Designing a minibinder for a mycobacterial SCP2 protein

The target is the SCP2 sterol-binding domain-containing protein from Mycobacterium sp.

Target sequence: MEKEKYHATIAAVFARSVDKPQMRGLDGTNKTMAFGTIDYPDIAWHIDVSGRAKFVEGEPDSAPVVTATALSDDWVKLFAGKLSATQALMRRKLKVKGSVVALTALPVEIMTRSYEEAIDAGEVTV

Starting binder sequence: SLSPEEAEKRREEDEANAAKLIEVLEKNGPQFSAEYLEKILEEMIIAEASPEHLEKARRLIERARQ

Structure prediction before any mutation:
Amino acid sequence: MEKEKYHATIAAVFARSVDKPQMRGLDGTNKTMAFGTIDYPDIAWHIDVSGRAKFVEGEPDSAPVVTATALSDDWVKLFAGKLSATQALMRRKLKVKGSVVALTALPVEIMTRSYEEAIDAGEVTV
Amino acid sequence: SLSPEEAEKRREEDEANAAKLIEVLEKNGPQFSAEYLEKILEEMIIAEASPEHLEKARRLIERARQ
Repeated sequence: MEKEKYHATIAAVFARSVDKPQMRGLDGTNKTMAFGTIDYPDIAWHIDVSGRAKFVEGEPDSAPVVTATALSDDWVKLFAGKLSATQALMRRKLKVKGSVVALTALPVEIMTRSYEEAIDAGEVTV
Repeated sequence: SLSPEEAEKRREEDEANAAKLIEVLEKNGPQFSAEYLEKILEEMIIAEASPEHLEKARRLIERARQ
């Protein structure tokens, strides 16, 4: 996937996800999670959960409890629901450093809904 | 083809990933259906996970079927 298209896609998914009710379970947990991109290392995000959960572009200021890294194409398949996190891990498509259990707190189903909504709104092309 | 060193590094990564997955399944186990766990077992077999990890996965499947 082209770098700019990937960046727009992940930004749209996160923007549509952050205010969904399922994200409230992360609020105030202080378990920062970082997301890296293998083919575009300068595209990085993290979730700041010191208060209301926020997706923040860039590297976190403090050590995250977990870092998940994948190719841009694989991130999009994960958001689309075409690749499960389990399959991605076992097929070496998702690299996880730190607490894999903490990563399960992410409500992946709402991110898939957000991806579909972004497509329907014309914010992301397939 | 992979060199012997690359093949060993891949096996180590696969075993570590299987261990991580088993940790998740054991801690979050009641929320996983037997059908889902069977798909995970298939992936672990393909990745040549150790007999110990495969047995843990099989026990989780049996529990889920009850």

All structures and outcomes described here are computed predictions, not laboratory measurements.

What does K56E, a charge reversal in the binder's third helix, do? The starting design cannot be placed reliably on the target, so Lys56 has no contacts to go by.

Result: Predicted binding is much stronger, and this design becomes the reference, the best so far and the base for the next mutation. Glu56 makes no lasting contact with the target, so direct interactions do not explain the gain.

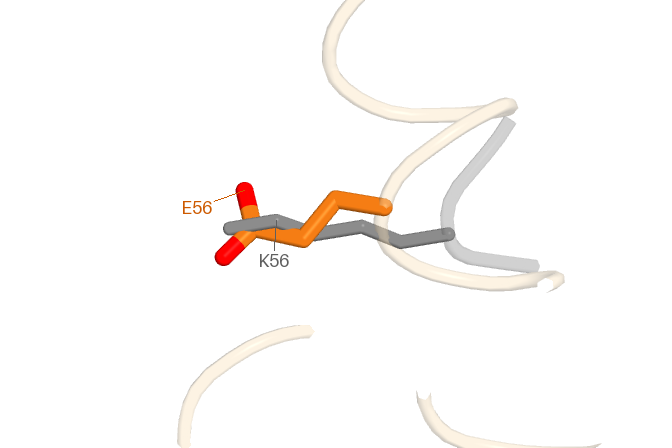
K56E, with no target residue near enough to draw; close-ups show the old side chain in gray, the new one in orange and target residues in blue. Only one of the repeated predictions is pictured each time, with dashes for its possible hydrogen bonds; the text goes by what most predictions agree on, which may be fewer bonds.

What happens with E55A, one position earlier? The binder's Glu55 has no steady partner on the target, and alanine removes its charge.

Result: The prediction is essentially unchanged, and the reference keeps Glu55. Ala55 also stays off the target, which suggests that this side chain matters little to the interface.

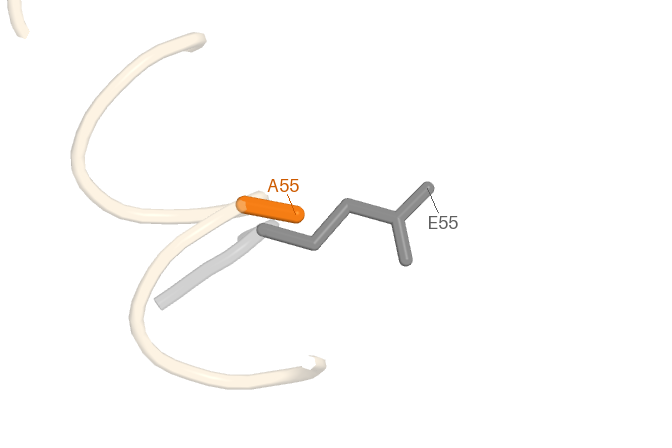
E55A, with no target residue close enough to be shown.

How does the second helix respond to Y36H with E43R? The binder's Tyr36 grazes target Thr86. Its Glu43 lies against target Thr86 and Gln87, hydrogen-bonds to Gln87 and forms a salt bridge with Arg91.

Result: The calculation strongly disfavors the pair and finds no dependable binding mode. Arg43 would put a positive charge near target Arg91, a plausible cause, although the effects of the two mutations cannot be separated.

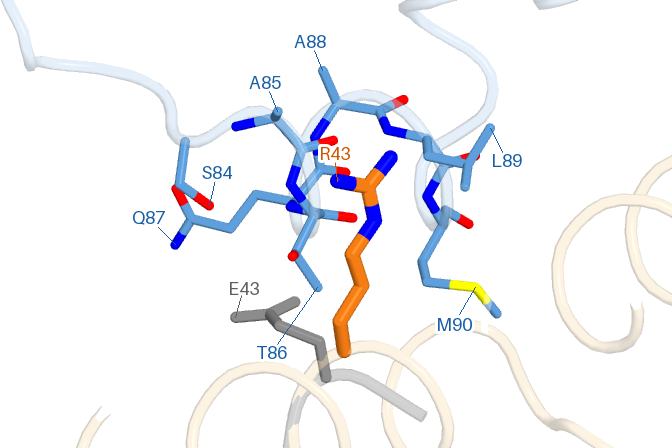
E43R overlaid on the reference pose, beside target residues Ser84 through Met90.

What about E13R with A18I in the first helix? The binder's Glu13 rests on target Arg92 and forms a salt bridge with Lys95, while its Ala18 just reaches target Met90.

Result: This design comes out far behind in the prediction, with no convincing placement on the target. Arginine may be repelled by the two basic target residues, or isoleucine may be too bulky beside Met90; both could contribute.

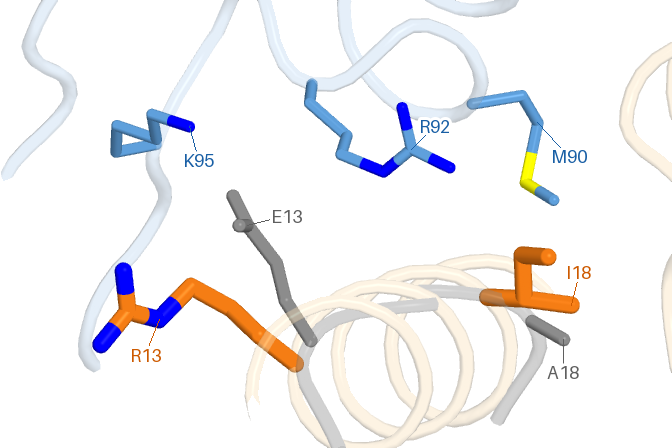
E13R and A18I overlaid on the reference pose, with target Met90, Arg92 and Lys95.

What follows from D14Q? Asp14, in the binder's first helix, forms a salt bridge with Arg92 in a target loop. Glutamine is neutral and one carbon longer.

Result: The mutation is predicted to weaken binding greatly. Gln14 only brushes target Met90 and Arg92, so the salt bridge appears to be lost with nothing useful in its place.

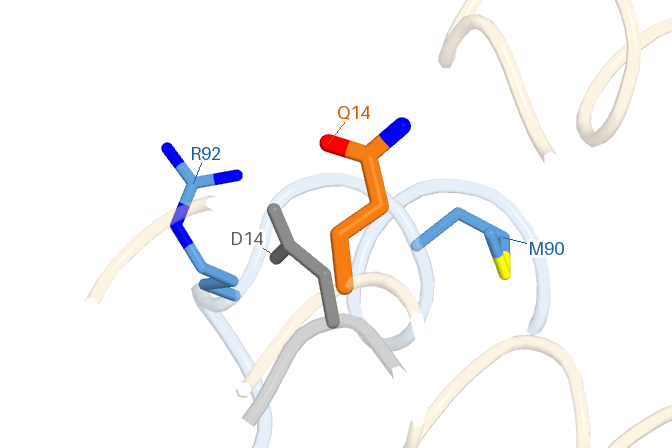
D14Q beside target Met90 and Arg92.

And what follows from D14N? Asparagine also removes the charge that pairs the binder's Asp14 with target Arg92, and it is about the size of aspartate.

Result: The calculation strongly favors this design, which becomes the reference. Asn14 hydrogen-bonds to target Arg92. Elsewhere, binder Asn17 gains contact with target Met90, and binder Tyr36 gains a hydrogen bond to target Thr86. Since glutamine and asparagine carry the same amide, length probably makes the difference: the shorter side chain may present its polar group at the right distance and let its neighbors settle. A salt bridge is not always a position's best option.

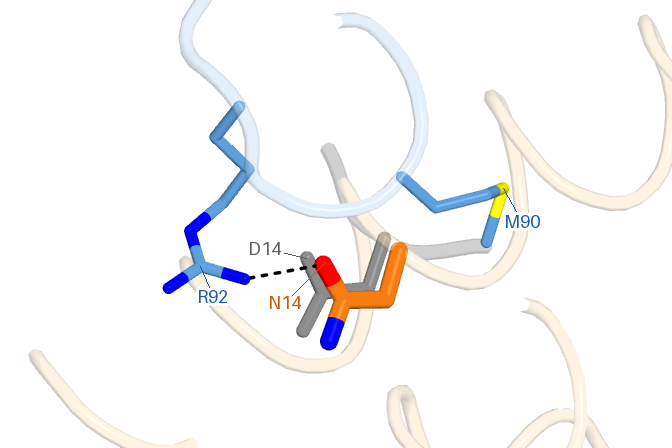
D14N beside target Met90 and Arg92.

What is the effect of A47F? Ala47, in the binder's second helix, sits against target Met90, and phenylalanine offers that residue a much larger nonpolar surface.

Result: Predicted binding is far weaker, and the complex is no longer well defined. A space that suits a methyl group probably cannot hold a ring, however compatible the chemistry.

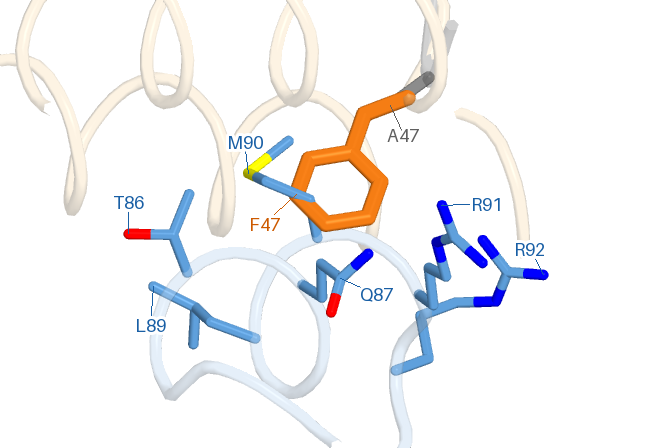
A47F overlaid on the reference pose, with target Met90 and neighbors including Gln87 and Arg91.

How does L21F fare? Leu21, in the binder's first helix, nestles against Thr86, Leu89 and Met90 on a target helix. The mutation exchanges one hydrophobic side chain for another.

Result: It is predicted to impair binding severely, leaving no reliable pose. The broader, more rigid ring likely fails to fit where the branched tip of leucine does.

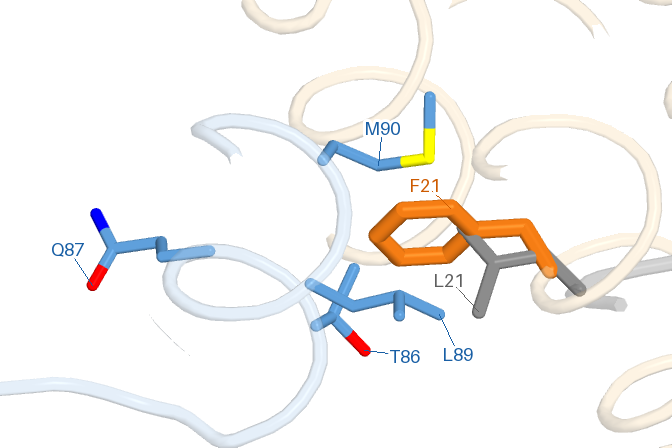
L21F overlaid on the reference pose, with target Thr86, Gln87, Leu89 and Met90.

What does K20Y do at the neighboring position? The binder's Lys20, though charged, lies against three nonpolar target residues: Leu89, Val96 and Val100.

Result: The design falls far behind in the prediction and cannot be positioned with confidence. Lysine has a slim, flexible hydrocarbon stem that can follow a nonpolar surface while its charge stays in water. Tyrosine may be unable to take the same path.

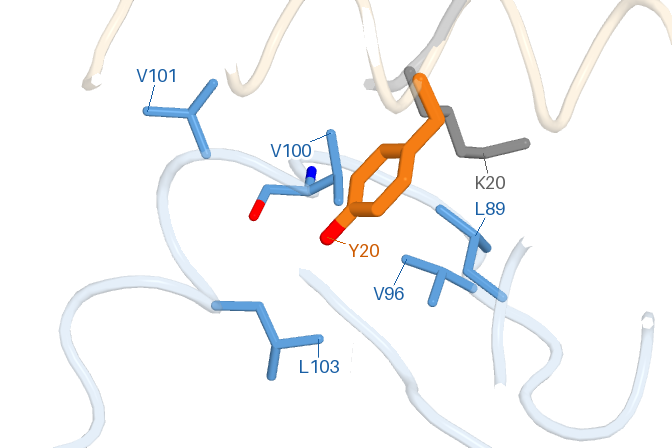
K20Y overlaid on the reference pose, with target Leu89, Val96, Val100, Val101 and Leu103.

What if the mutation is K20P? This puts a compact nonpolar residue where the binder's Lys20 meets target Leu89, Val96 and Val100.

Result: Proline is heavily disfavored by the calculation, and no trustworthy complex emerges. It lacks the backbone NH needed for helical hydrogen bonding, so it probably distorts the first helix as well as giving up the reach of lysine.

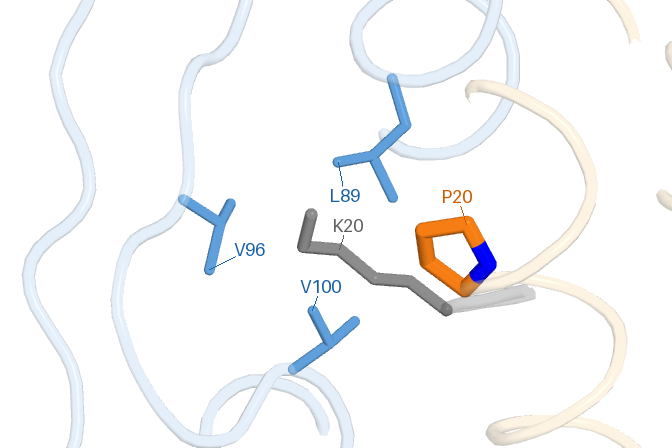
K20P with target Leu89, Val96 and Val100.

How do R10D and K20F work together? Arg10, in the binder's first helix, touches target Arg92 despite their like charges, and aspartate reverses its sign. Phenylalanine replaces binder Lys20 against target Leu89, Val96 and Val100.

Result: Predicted binding is much weaker, with no settled pose. The ring at position 20 is the likelier cause, given K20Y, but this design does not reveal what Asp10 would do alone.

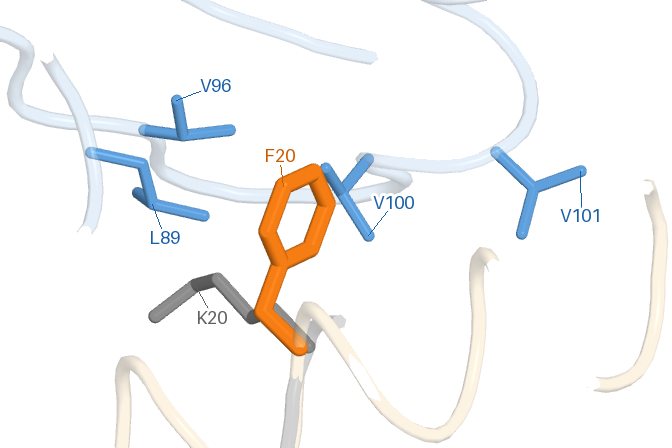
K20F overlaid on the reference pose, with target Leu89, Val96, Val100 and Val101.

What comes of adding two acids to the second helix, Y36E and K39E? The binder's Tyr36 hydrogen-bonds to target Thr86, which its Lys39 touches only lightly.

Result: The pair comes out ahead in the prediction, and both mutations join K56E and D14N in the reference. Glu39 hydrogen-bonds to target Ser84 and Gln87 and rests against Thr86. Glu36 has no persistent contact, and binder Ala47 loses its close fit to target Met90. The new hydrogen bonds plausibly outweigh these losses, though neither mutation is tested alone.

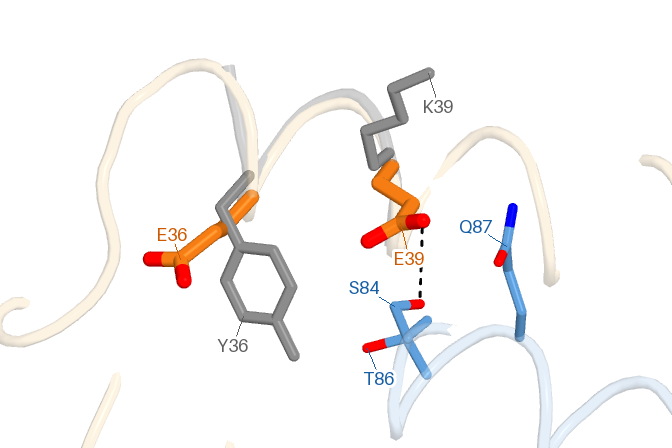
K39E and Y36E with target Ser84, Thr86 and Gln87.

What happens when E43D keeps a charge but shortens its side chain? The binder's Glu43 now lies along target Thr86, Gln87 and Met90 and forms a salt bridge with Arg91.

Result: The mutation is predicted to weaken binding sharply. Asp43 keeps the salt bridge and the Met90 contact but leaves Thr86 and Gln87. Other contacts rearrange: binder Leu21 and Phe32 pick up target Thr86, and binder Met44 picks up Met90, while binder Asn17, Leu21 and Val24 lose their hold on target Met90, Leu89 and Val101, respectively. The shorter acid may keep its partner only by shifting the binder at the expense of the first helix.

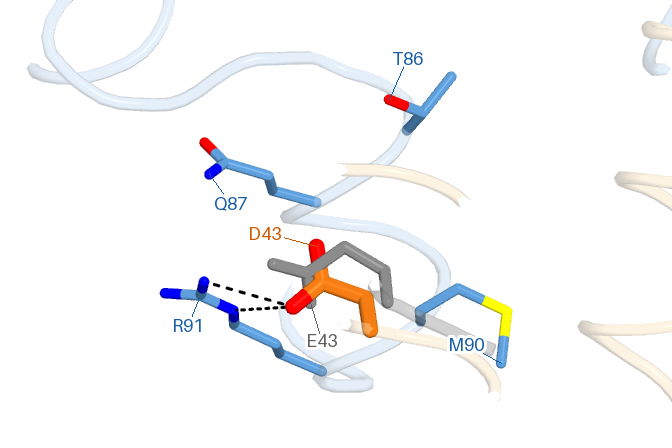
E43D with target Thr86, Gln87, Met90 and Arg91.

How does L21N with I40V turn out? The binder's Leu21 contacts target Leu89 and Met90, and its Ile40, in the second helix, contacts target Thr86.

Result: The calculation strongly disfavors this design and gives it no clear binding mode. A polar amide at 21 and a smaller side chain at 40 probably erode the hydrophobic center of the interface, but the share of each is unknown.

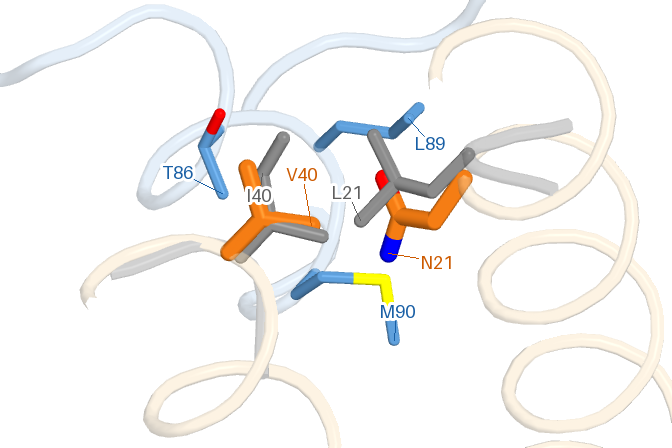
L21N and I40V overlaid on the reference pose, with target Thr86, Leu89 and Met90.

What do R10E and P30D bring? The binder's Arg10 still sits against the similarly charged target Arg92, while its Pro30, farther along the first helix, has no regular target contact.

Result: Predicted binding is about the same, so the reference stands. Glu10 keeps the contact with Arg92 and adds a salt bridge, and Asp30 finds no partner. The ion pair may be worth little in competition with water, or the mutations may offset each other.

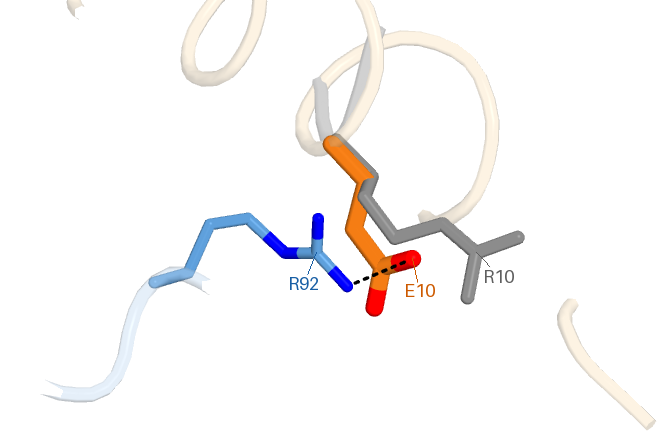
R10E with target Arg92.

What does N17A, which introduces a good helix former, do to the first helix? The binder's Asn17 lies against target Leu89 and Met90 and hydrogen-bonds to the backbone of Leu89.

Result: It is predicted to impair binding greatly. Ala17 still touches both residues, but the hydrogen bond is gone, and binder Glu39 no longer rests on target Thr86. The bond to the target backbone probably fixes the helix in a way that nonpolar contact alone cannot.

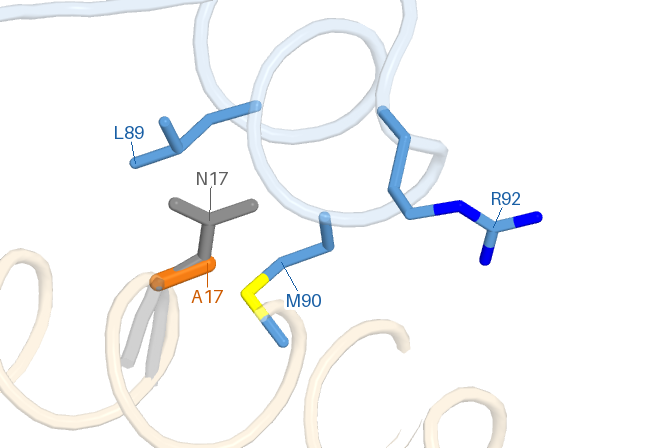
N17A with target Leu89, Met90 and Arg92.

How does K20Y fare now that the reference carries Glu36 and Glu39? The binder's Lys20 still meets target Leu89, Val96 and Val100.

Result: It again comes out far behind in the prediction, without a credible pose. The difficulty seems local to position 20 and is not relieved by the second-helix mutations.

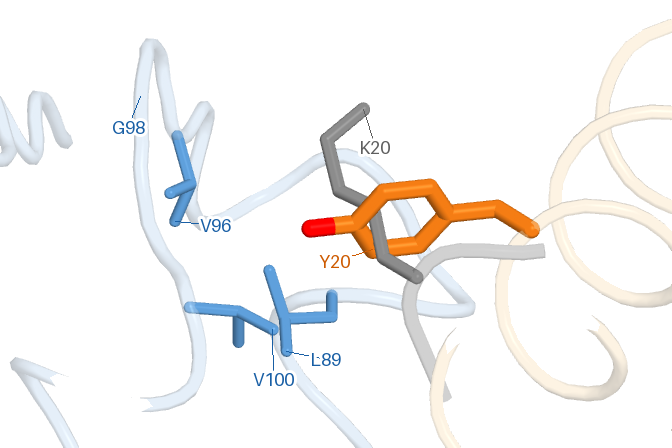
K20Y with target Leu89, Val96, Gly98 and Val100.

What about E43M? Methionine offers a long, uncharged side chain where the binder's Glu43 contacts target Thr86, Gln87 and Met90 and pairs with Arg91.

Result: Predicted binding is far weaker, and the binder's placement becomes uncertain. Taken with E43D, this suggests that the position needs both length and negative charge. The design containing E43R fits that reading too.

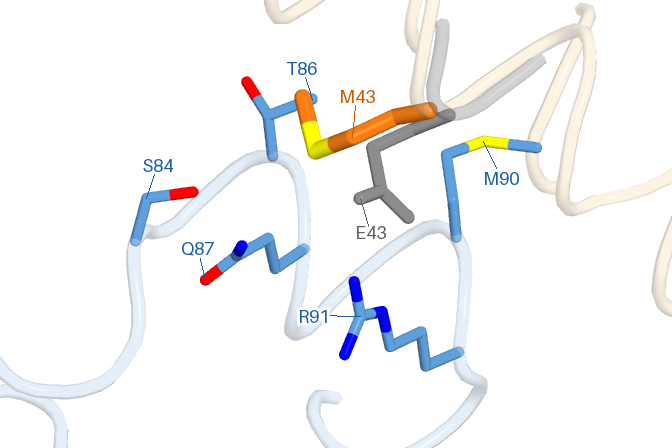
E43M overlaid on the reference pose, with target Ser84, Thr86, Gln87, Met90 and Arg91.

What is the effect of N17Y with A47V? The binder's Asn17 hydrogen-bonds to the target backbone at Leu89 and contacts Leu89 and Met90, while its Ala47 now only skims Met90.

Result: The pair is strongly disfavored by the calculation, which yields no dependable complex. Tyrosine is unlikely to reproduce the short hydrogen-bonding reach of asparagine, and valine is bulkier than alanine and less suited to a helix. Either could be responsible.

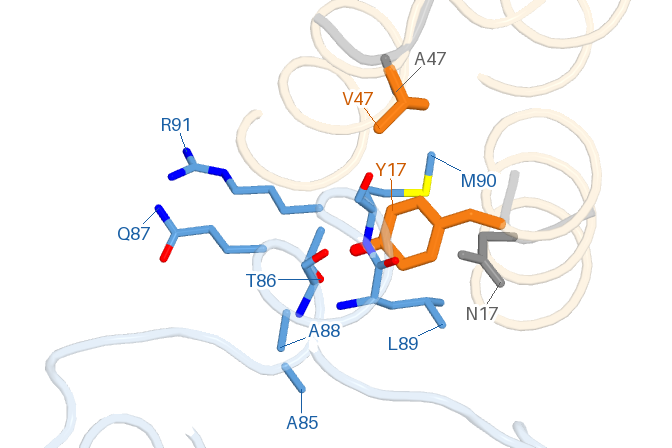
N17Y and A47V overlaid on the reference pose, with target residues Ala85 through Arg91.

The best design overall carries D14N, Y36E, K39E and K56E. Its predicted binding is much stronger than that of the start, and its interface is modelled with confidence.

Final binder sequence: SLSPEEAEKRREENEANAAKLIEVLEKNGPQFSAEELEEILEEMIIAEASPEHLEEARRLIERARQ

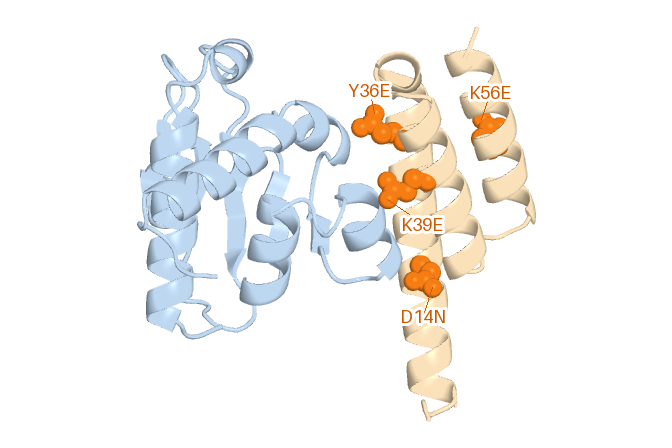
The whole final complex, with the target in pale blue, the binder in pale orange and the side chains that differ from the start as orange spheres.

The predictions favor a binder that lays two helices over the target's Leu89 and Met90 and surrounds them with polar side chains of well-matched length. On the first helix, that means short amides: Asn14 for target Arg92 and Asn17 for the backbone of target Leu89. It also means Leu21 against target Leu89 and Met90, and a flexible Lys20 across target Leu89, Val96 and Val100. Binder Glu13 pairs with target Lys95, though it is never mutated alone. Binder Glu23, Val24, Lys27 and Asn28 extend the interface over target Val100, Val101 and Thr104, but their preferences are untested.

On the second helix, the favored design has Glu39 hydrogen-bonding to target Ser84 and Gln87, Ile40 against target Thr86, and a long acid, Glu43, reaching target Arg91. Away from the interface, glutamate is favored over lysine at binder position 56, for reasons the contacts do not show.

The predictions argue against aromatic rings at binder positions 20, 21 and 47, proline at 20, glutamine at 14, alanine at 17, and a shorter or uncharged residue at 43. Arginine at 13 or 43, facing the target's basic residues, is also suspect, though seen only in paired mutations. On this surface, the calculation appears to reward side chains that fit more than it rewards added bulk or an extra salt bridge.